Student: The target is the coenzyme Q-binding protein COQ10 START domain-containing protein, from bacteria, and the binder is a nanobody. Residues are numbered sequentially along each chain shown.
Target sequence: MARTHRLHTTTWLPLPRDEVFPFFADAENLAAITPPELAFEIVTPTPIDMRPGALIEYRLGLFGVRFGWRTEITAWEPPYRFVDQQIEGPYRRWHHTHTFVEAAGPDGEPGTQMDDVVRWELPLWPLGEVAYPAVRAQLARIFGYRQRRIRELLIG
Starting nanobody: EVQLVESGGGLVQPGGSLRLSCAASGGTGPIRFMGWFRQAPGKEREFVAAIRMKDGLTAYADSVKGRFTISADNSKNTAYLQMNSLKPEDTAVYYCAKRSDGSPKDWGQGTLVTVSS

Predicted starting complex, target first:
Amino acid sequence: MARTHRLHTTTWLPLPRDEVFPFFADAENLAAITPPELAFEIVTPTPIDMRPGALIEYRLGLFGVRFGWRTEITAWEPPYRFVDQQIEGPYRRWHHTHTFVEAAGPDGEPGTQMDDVVRWELPLWPLGEVAYPAVRAQLARIFGYRQRRIRELLIG
Amino acid sequence: EVQLVESGGGLVQPGGSLRLSCAASGGTGPIRFMGWFRQAPGKEREFVAAIRMKDGLTAYADSVKGRFTISADNSKNTAYLQMNSLKPEDTAVYYCAKRSDGSPKDWGQGTLVTVSS
Repeated sequence: MARTHRLHTTTWLPLPRDEVFPFFADAENLAAITPPELAFEIVTPTPIDMRPGALIEYRLGLFGVRFGWRTEITAWEPPYRFVDQQIEGPYRRWHHTHTFVEAAGPDGEPGTQMDDVVRWELPLWPLGEVAYPAVRAQLARIFGYRQRRIRELLIG
Repeated sequence: EVQLVESGGGLVQPGGSLRLSCAASGGTGPIRFMGWFRQAPGKEREFVAAIRMKDGLTAYADSVKGRFTISADNSKNTAYLQMNSLKPEDTAVYYCAKRSDGSPKDWGQGTLVTVSS
């Protein structure tokens, strides 16, 4: 039976939710928060009409191999939440929930807390699990880069 | 010595309104943020609303958005929480908090709000 792995990152920004959510609603901004070595490219023509059922196709490189990835938006609830999942790509399963909650920061500053929760499964169970440590490390690096770039682009 | 004085709590029927005030005194330097937190019996303290004093940016917990309004008067170092359409679930001790540059966050002693028939 395939194992479901989980990654959760939290980012707080000193901005109104109505400014934070649209940044993520624009699929073109995904390239700006993805590490450059992945050579991320959106194939689907932009602008994309974001709604449940919307399909986004992109290409990227990982471990020296270029591949395609097709994502479906399965929930679209602005300005609170959206969900995307892989329908074609390198994982057996990839399910990504984005949530946006108004919250005070550590110092009491008003702002927005953004949470990314990813549930993912490797292909070819159980042998695919041999790659788990490398994949987990790479995902941690990608999401760490994402958090830093989000802050740079939205806060400056 | 910094002092935060909350006022305006009390007993109110469901659907009613209250206005909380929090006046800060005795501090040095400008206040950067003011806000309200609440703690119901047996629950953890939760965020209600906050305001950034320099430009009026606000944030609200989803449970109170549309019903509560935070505002501030910088000349009086005072924050206000207008609470409308109150529900029994809003019953809690409401704590004011403030943050100034270079200082730990300061807390008031709390004011009780009870929403009951």
Every structure and every binding effect discussed here is inferred by computation, not observed in an experiment.
The first candidate carries F33->N. In the working design, which is still the starting nanobody, F33 sits in CDR1 and packs against the target's D107, G108, E109 and P110. What happens when that aromatic ring becomes a small polar amide?

Tutor: The candidate scores below the working design in the prediction, so F33 stays. The model gives no trustworthy placement for N33, which means no replacement contacts can be read. A plausible reason is that N is smaller than F and has no ring, so in this setting it may not make up for the lost packing.

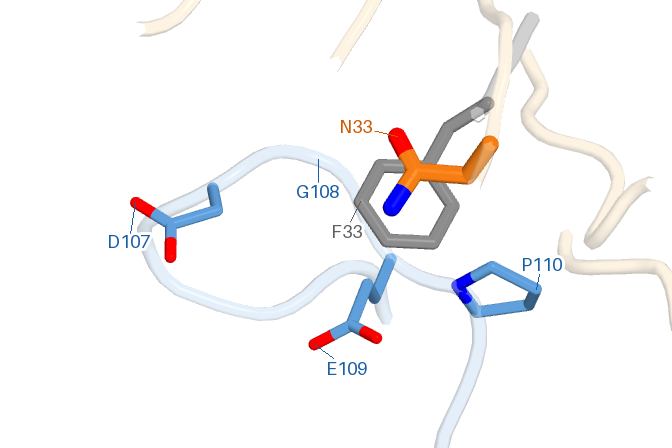
F33->N in close-up, with the old side chain in gray, the new one in orange and the target's D107, G108, E109 and P110 in blue. These views use one predicted model apiece and draw its polar contacts as dashes; the text counts only contacts that most of the models share.

Student: Next is L57->I, again on the starting nanobody. L57 is in CDR2 and packs on two prolines of the target, P16 and P110. Both side chains are nonpolar and equal in size. Does the swap matter?

Tutor: It does: L57->I is predicted to weaken binding, and L57 is kept. The modelled pose is too uncertain to show what I57 touches. Greasiness and size are unchanged, so shape is the likelier issue. I branches right next to the backbone, and that may suit the space beside the prolines less well.

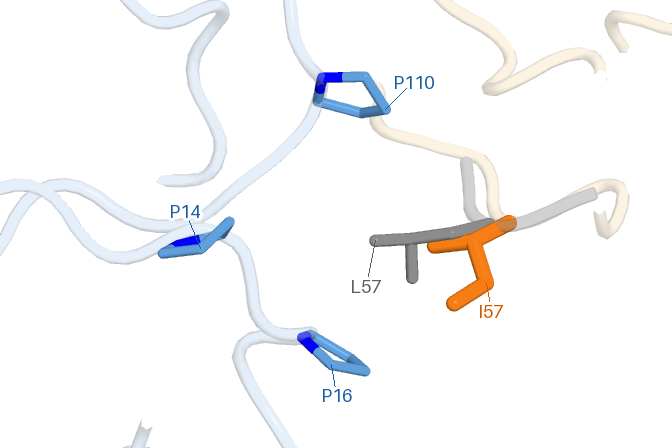
L57->I, laid onto the earlier design's pose, with the target's P14, P16 and P110.

Student: Back to CDR1 with F33->Y. The working design still has F33 against the target's D107, G108, E109 and P110. This time the ring is kept and a hydroxyl is added.

Tutor: The candidate comes out behind in the prediction, and F33 remains. Once more there is no reliable pose, so the contacts can't explain the result. All that can be said is that keeping an aromatic ring is not enough here. The added hydroxyl is the only chemical difference, so it is presumably what the modelled interface tolerates poorly.

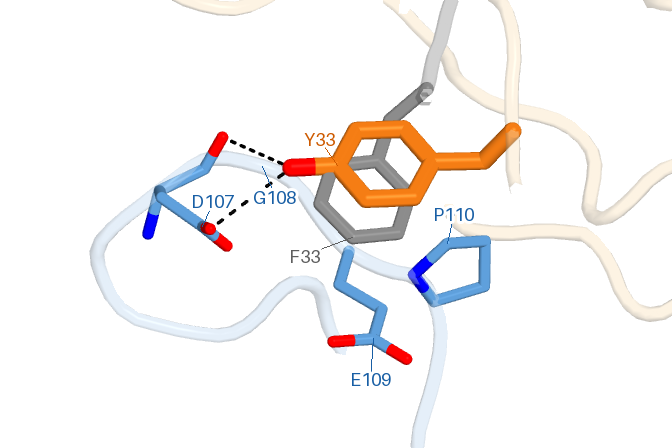
F33->Y, with the target's D107, G108, E109 and P110.

Student: The next candidate has two substitutions, L57->M/K105->L. L57 packs on the target's P16 and P110. K105, in CDR3, only grazes the target's P106 and D107. What does the pair do?

Tutor: Together they are predicted to strengthen binding by a large margin, and both are carried forward. M57 now packs on the target's L15, P16, E102, P110 and G111, a wider set than L57 reached. L105 makes only marginal contact with D107. Elsewhere, the side chain of the binder's R52 gains a hydrogen bond to the backbone of the target's P110.

Student: So M57 deserves the credit?

Tutor: Its contacts grow, and a long, flexible, nonpolar side chain plausibly suits this patch. But the two changes arrive together and neither is tried alone, so the gain belongs to the pair.

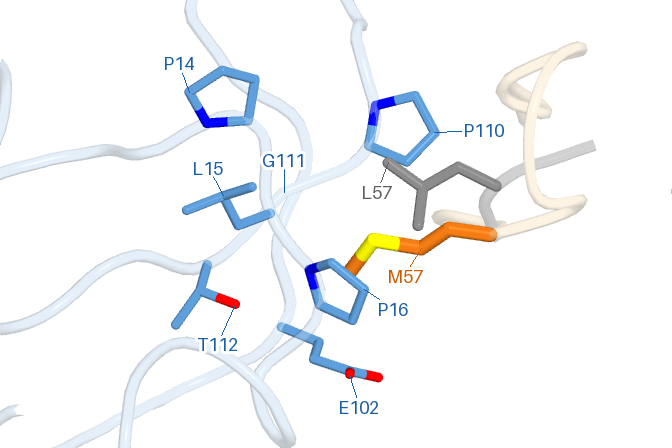
L57->M, with the target's P14, L15, P16, E102, P110, G111 and T112.

Student: With M57 and L105 in the working design, F33->N comes round again. F33 still packs on the target's D107, G108, E109 and P110. Does the new background change the answer?

Tutor: Yes, here the same substitution is predicted to be beneficial, and N33 joins the working design. Its side chain makes a hydrogen bond to the backbone of the target's D107 and packs on G108 and E109.

Student: Is that hydrogen bond the whole reason?

Tutor: It can't be singled out, because the whole pose shifts. The binder's R32 loses its salt bridge and packing with the target's E109, while R52 gains packing on that same residue. F47 lets go of the target's G108 and packs on A103, and Y60 gains a hydrogen bond from its backbone to E102. The likely lesson is that a polar N can pay its way at position 33 when the surrounding pose lets it bond, so its value depends on context.

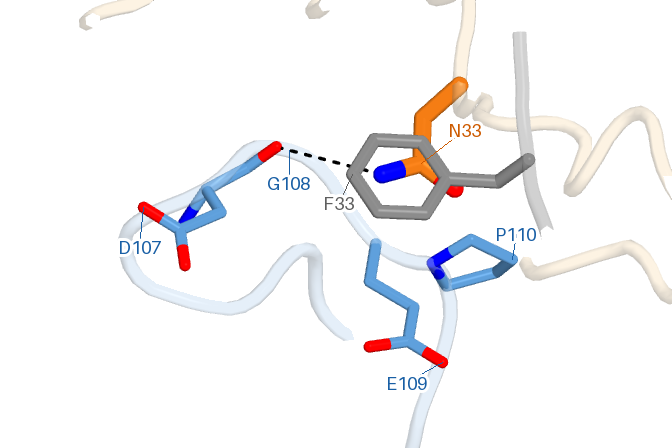
F33->N on the design carrying M57 and L105, with the target's D107, G108, E109 and P110.

Student: Now A59->Y/R99->N. A59, in CDR2, packs on the target's P110. R99, in CDR3, packs on the target's D107 and forms a salt bridge with it. One substitution adds bulk and the other removes a positive charge.

Tutor: This candidate falls far below the working design in the prediction, so A59 and R99 stay. No dependable pose emerges for either new residue. Two causes are plausible: Y is much larger than A, and neutral N can't form a salt bridge with D107. With both changed at once, the loss can't be divided between them.

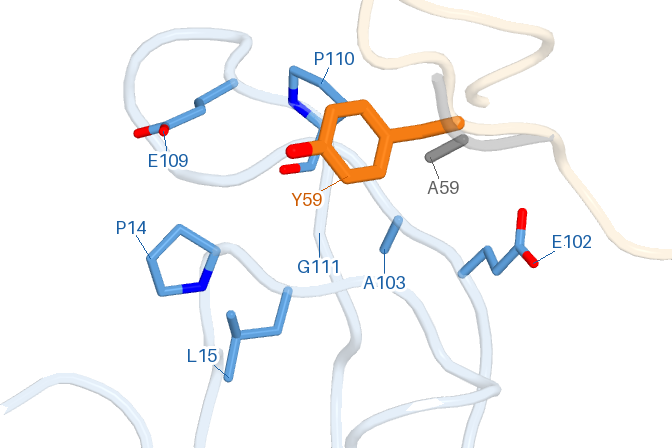
A59->Y, laid onto the earlier design's pose, with the target's P14, L15, E102, A103, E109, P110 and G111.

Student: Position 57 again, with M57->W. In the shifted pose, M57 packs on the target's P14, L15, P16 and P110. Could a large aromatic cover those prolines even better?

Tutor: The prediction says otherwise: the substitution is strongly deleterious, and M57 stays. The model can't place W57 with confidence, so no new contacts are available. W is the bulkiest of the natural side chains, and it is probably too large for this spot.

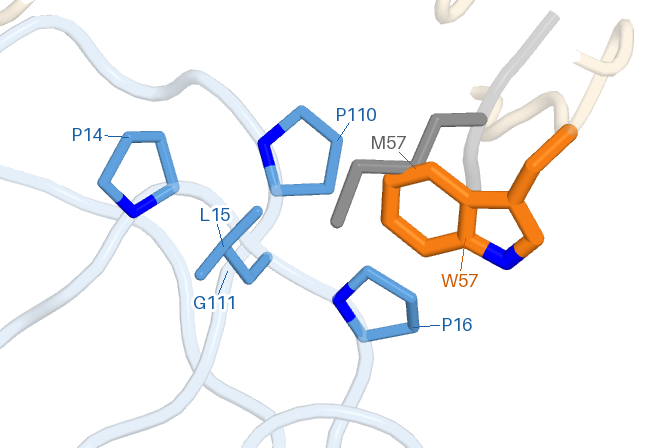
M57->W, with the target's P14, L15, P16, P110 and G111.

Student: A50->N is next. A50 lies in CDR2 and packs on the target's P110. N is only moderately larger, but it is polar.

Tutor: Even so, it is predicted to weaken binding greatly, and A50 is retained. The pose around N50 is unreliable, so the cause has to be inferred. A small nonpolar side chain resting on a proline is being replaced by a larger polar one, and either the size or the polarity could be at fault.

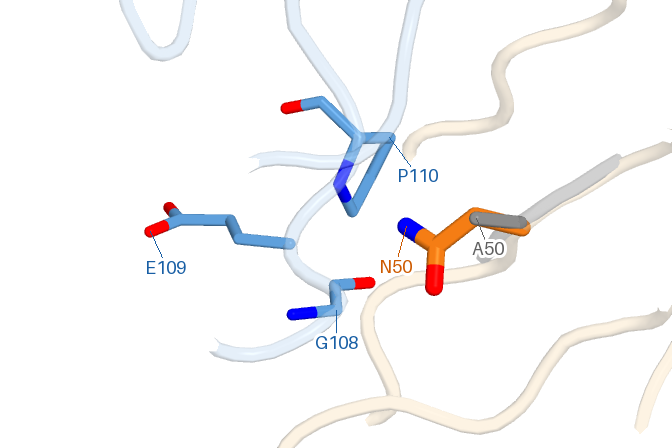
A50->N, laid onto the earlier design's pose, with the target's G108, E109 and P110.

Student: Now R99->K on its own. R99 packs on the target's D107 and holds a salt bridge with it. The positive charge is kept on a different side chain.

Tutor: The candidate comes out ahead in the prediction, and K99 enters the working design. K99 packs on D107 and forms the salt bridge just as R99 does. Keeping the charge explains why the contact survives, but the listed contacts don't show why K does better than R.

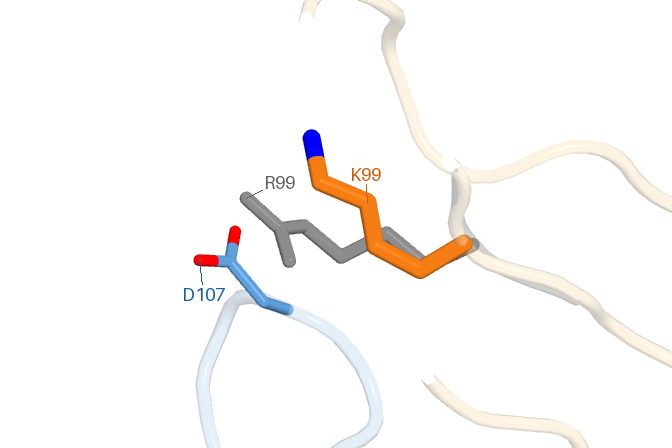
R99->K, with the target's D107.

Student: The working design now holds N33, M57, K99 and L105. The next candidate is M57->F. M57 packs on the target's L15, P16 and P110. Where does F fall, given that it is aromatic but smaller than W?

Tutor: It is predicted to be neutral, so M57 stays. F57 packs on L15, P16 and P110 and adds G111. The binder's F47 also gains packing on the target's E102, but R52 loses its side-chain hydrogen bond to the backbone of P14. Those gains and that loss may roughly cancel. An aromatic ring is evidently acceptable here in the model, which fits the idea that W's problem is its size.

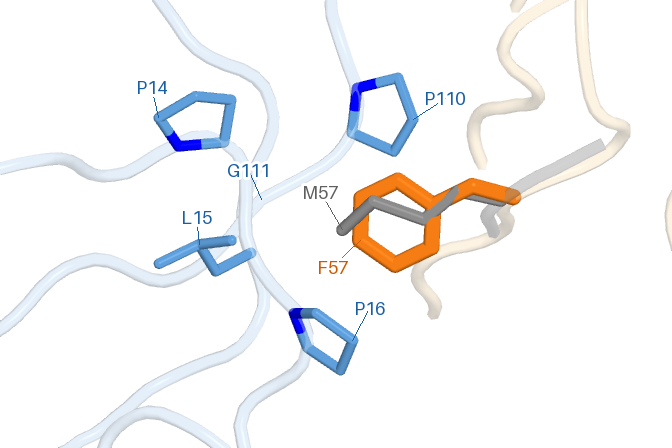
M57->F, with the target's P14, L15, P16, P110 and G111.

Student: I51->T is a CDR2 change from a nonpolar residue to a slightly smaller, polar one. I51 makes only slight contact with the target's P110.

Tutor: The prediction shows essentially no change, and I51 is kept. T51 touches P110 just as lightly. With so little contact to begin with, there is probably little to gain or lose.

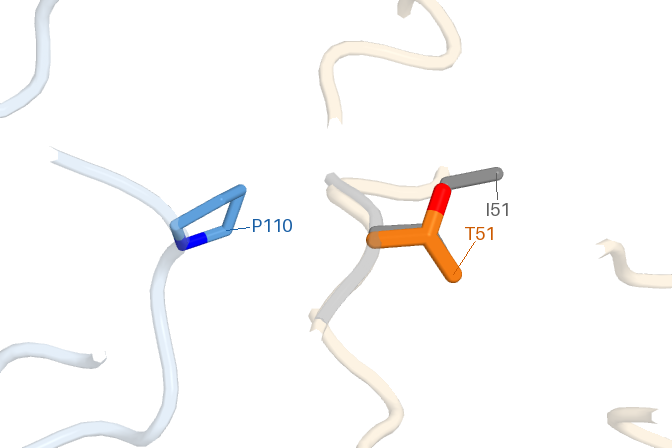
I51->T, with the target's P110.

Student: A59->H/K99->T changes two residues at once. A59 packs on the target's P110, while K99 packs on D107 and forms a salt bridge with it.

Tutor: The pair is predicted to be severely deleterious, and neither substitution is carried forward. The model offers no credible pose for H59 or T99. H is far bulkier than A, and T has no charge to offer D107, so both are suspects. The combination can't say how much each one costs.

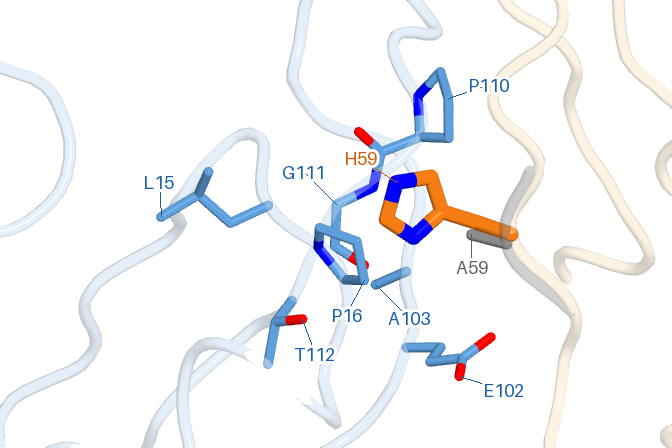
A59->H, laid onto the earlier design's pose, with the target's L15, P16, E102, A103, P110, G111 and T112.

Student: Then consider position 59 alone, with A59->Q. The old A59 contact is again packing on the target's P110. Q is longer and polar, but not aromatic.

Tutor: It scores far below the working design in the prediction, so A59 remains. The placement of Q59 is not reliable enough to read. Because nothing else changes, this loss does belong to position 59. The likely reason is that a larger side chain doesn't fit where A rests on P110, though Q's polarity may contribute.

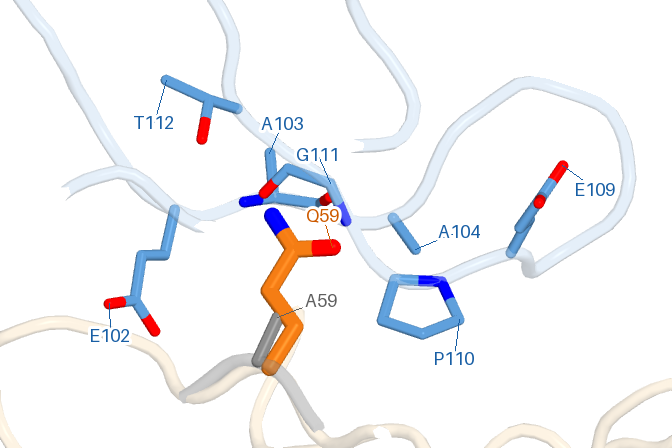
A59->Q, laid onto the earlier design's pose, with the target's E102, A103, A104, E109, P110, G111 and T112.

Student: Next comes I51->R/M57->F. I51 has its slight contact with the target's P110, and M57 packs on L15, P16 and P110. Does a positive charge at 51 alter the picture for F57?

Tutor: Not noticeably: the candidate is level with the working design in the prediction, and both original residues stay. R51 still makes only light contact with P110, and F57 packs on L15, P16, P110 and G111. R52 loses its hydrogen bond to the backbone of P14, and K65 no longer packs on the target's E102. Position 51 probably lies too far to the edge of the contact for even a charged residue to matter much.

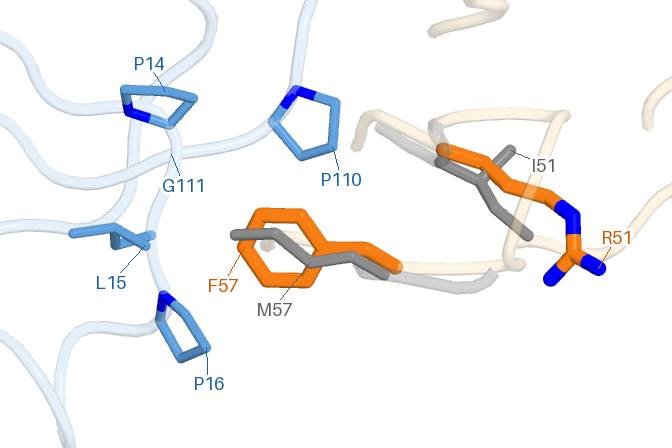
I51->R/M57->F, with the target's P14, L15, P16, P110 and G111.

Student: M57->W returns, now with K99 in the working design. M57 packs on the target's L15, P16 and P110. Does the changed background help W?

Tutor: No. It is again predicted to weaken binding by a wide margin, and M57 holds its place. W57 has no confident placement this time either. Excess size remains the likeliest explanation, since the smaller aromatic F is tolerated at this position.

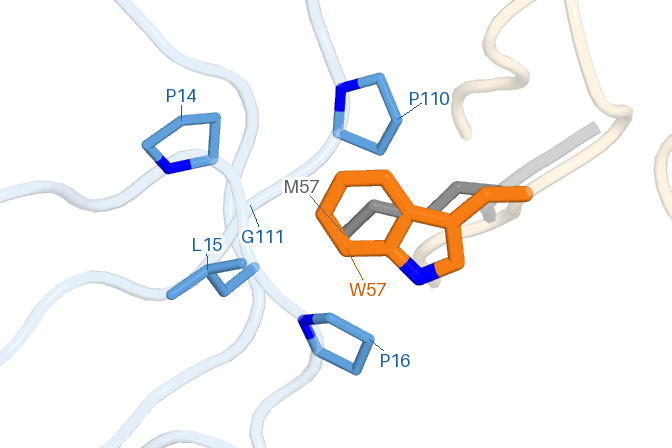
M57->W on the design carrying K99, with the target's P14, L15, P16, P110 and G111.

Student: Which design is the overall best, then?

Tutor: The best is the working design as it now stands, with F33->N, L57->M, R99->K and K105->L relative to the start. It is predicted to be far better than the starting nanobody.
Final nanobody: EVQLVESGGGLVQPGGSLRLSCAASGGTGPIRNMGWFRQAPGKEREFVAAIRMKDGMTAYADSVKGRFTISADNSKNTAYLQMNSLKPEDTAVYYCAKKSDGSPLDWGQGTLVTVSS

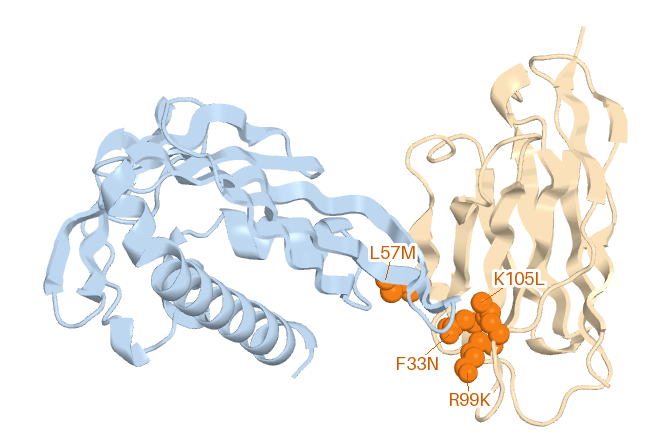
The whole final complex, with the target in pale blue, the binder in pale orange and the side chains that differ from the start shown as orange spheres.

Student: What does this target want from a binder?

Tutor: The predictions favor a nonpolar CDR2 surface against the target's L15, P16 and P110. Position 57 wants a long, unbranched nonpolar side chain such as M. F is an equal alternative, while I and W are disfavored. M's advantage over L is less certain, because it arrives together with K105->L. Positions 50 and 59 favor a small A against P110. N at 50 and Q at 59 are each costly alone, and Y and H at 59 fail only in pairs.

Position 99 favors a positive charge facing the target's D107, with K ahead of R. Neutral N and T both appear in losing pairs, so their own cost is likely but not isolated. Position 33 depends on context: N loses in the starting nanobody and gains once M57 and L105 are present, while Y is tried only at the start and loses. Position 51 tolerates T, and also R when paired with F57, so it offers little leverage.

Other contacts in the final model are never varied, so they are worth preserving rather than proven essential. R52 pairs with the target's E109, D62 with R17 and K65 with E102, although K65 also sits near the like-charged R17. F47 packs on A103 and A104, and the backbone of Y60 bonds to E102. The main things to avoid are bulk or polarity at the small positions against P110, an oversized ring at 57, and loss of the positive charge facing D107.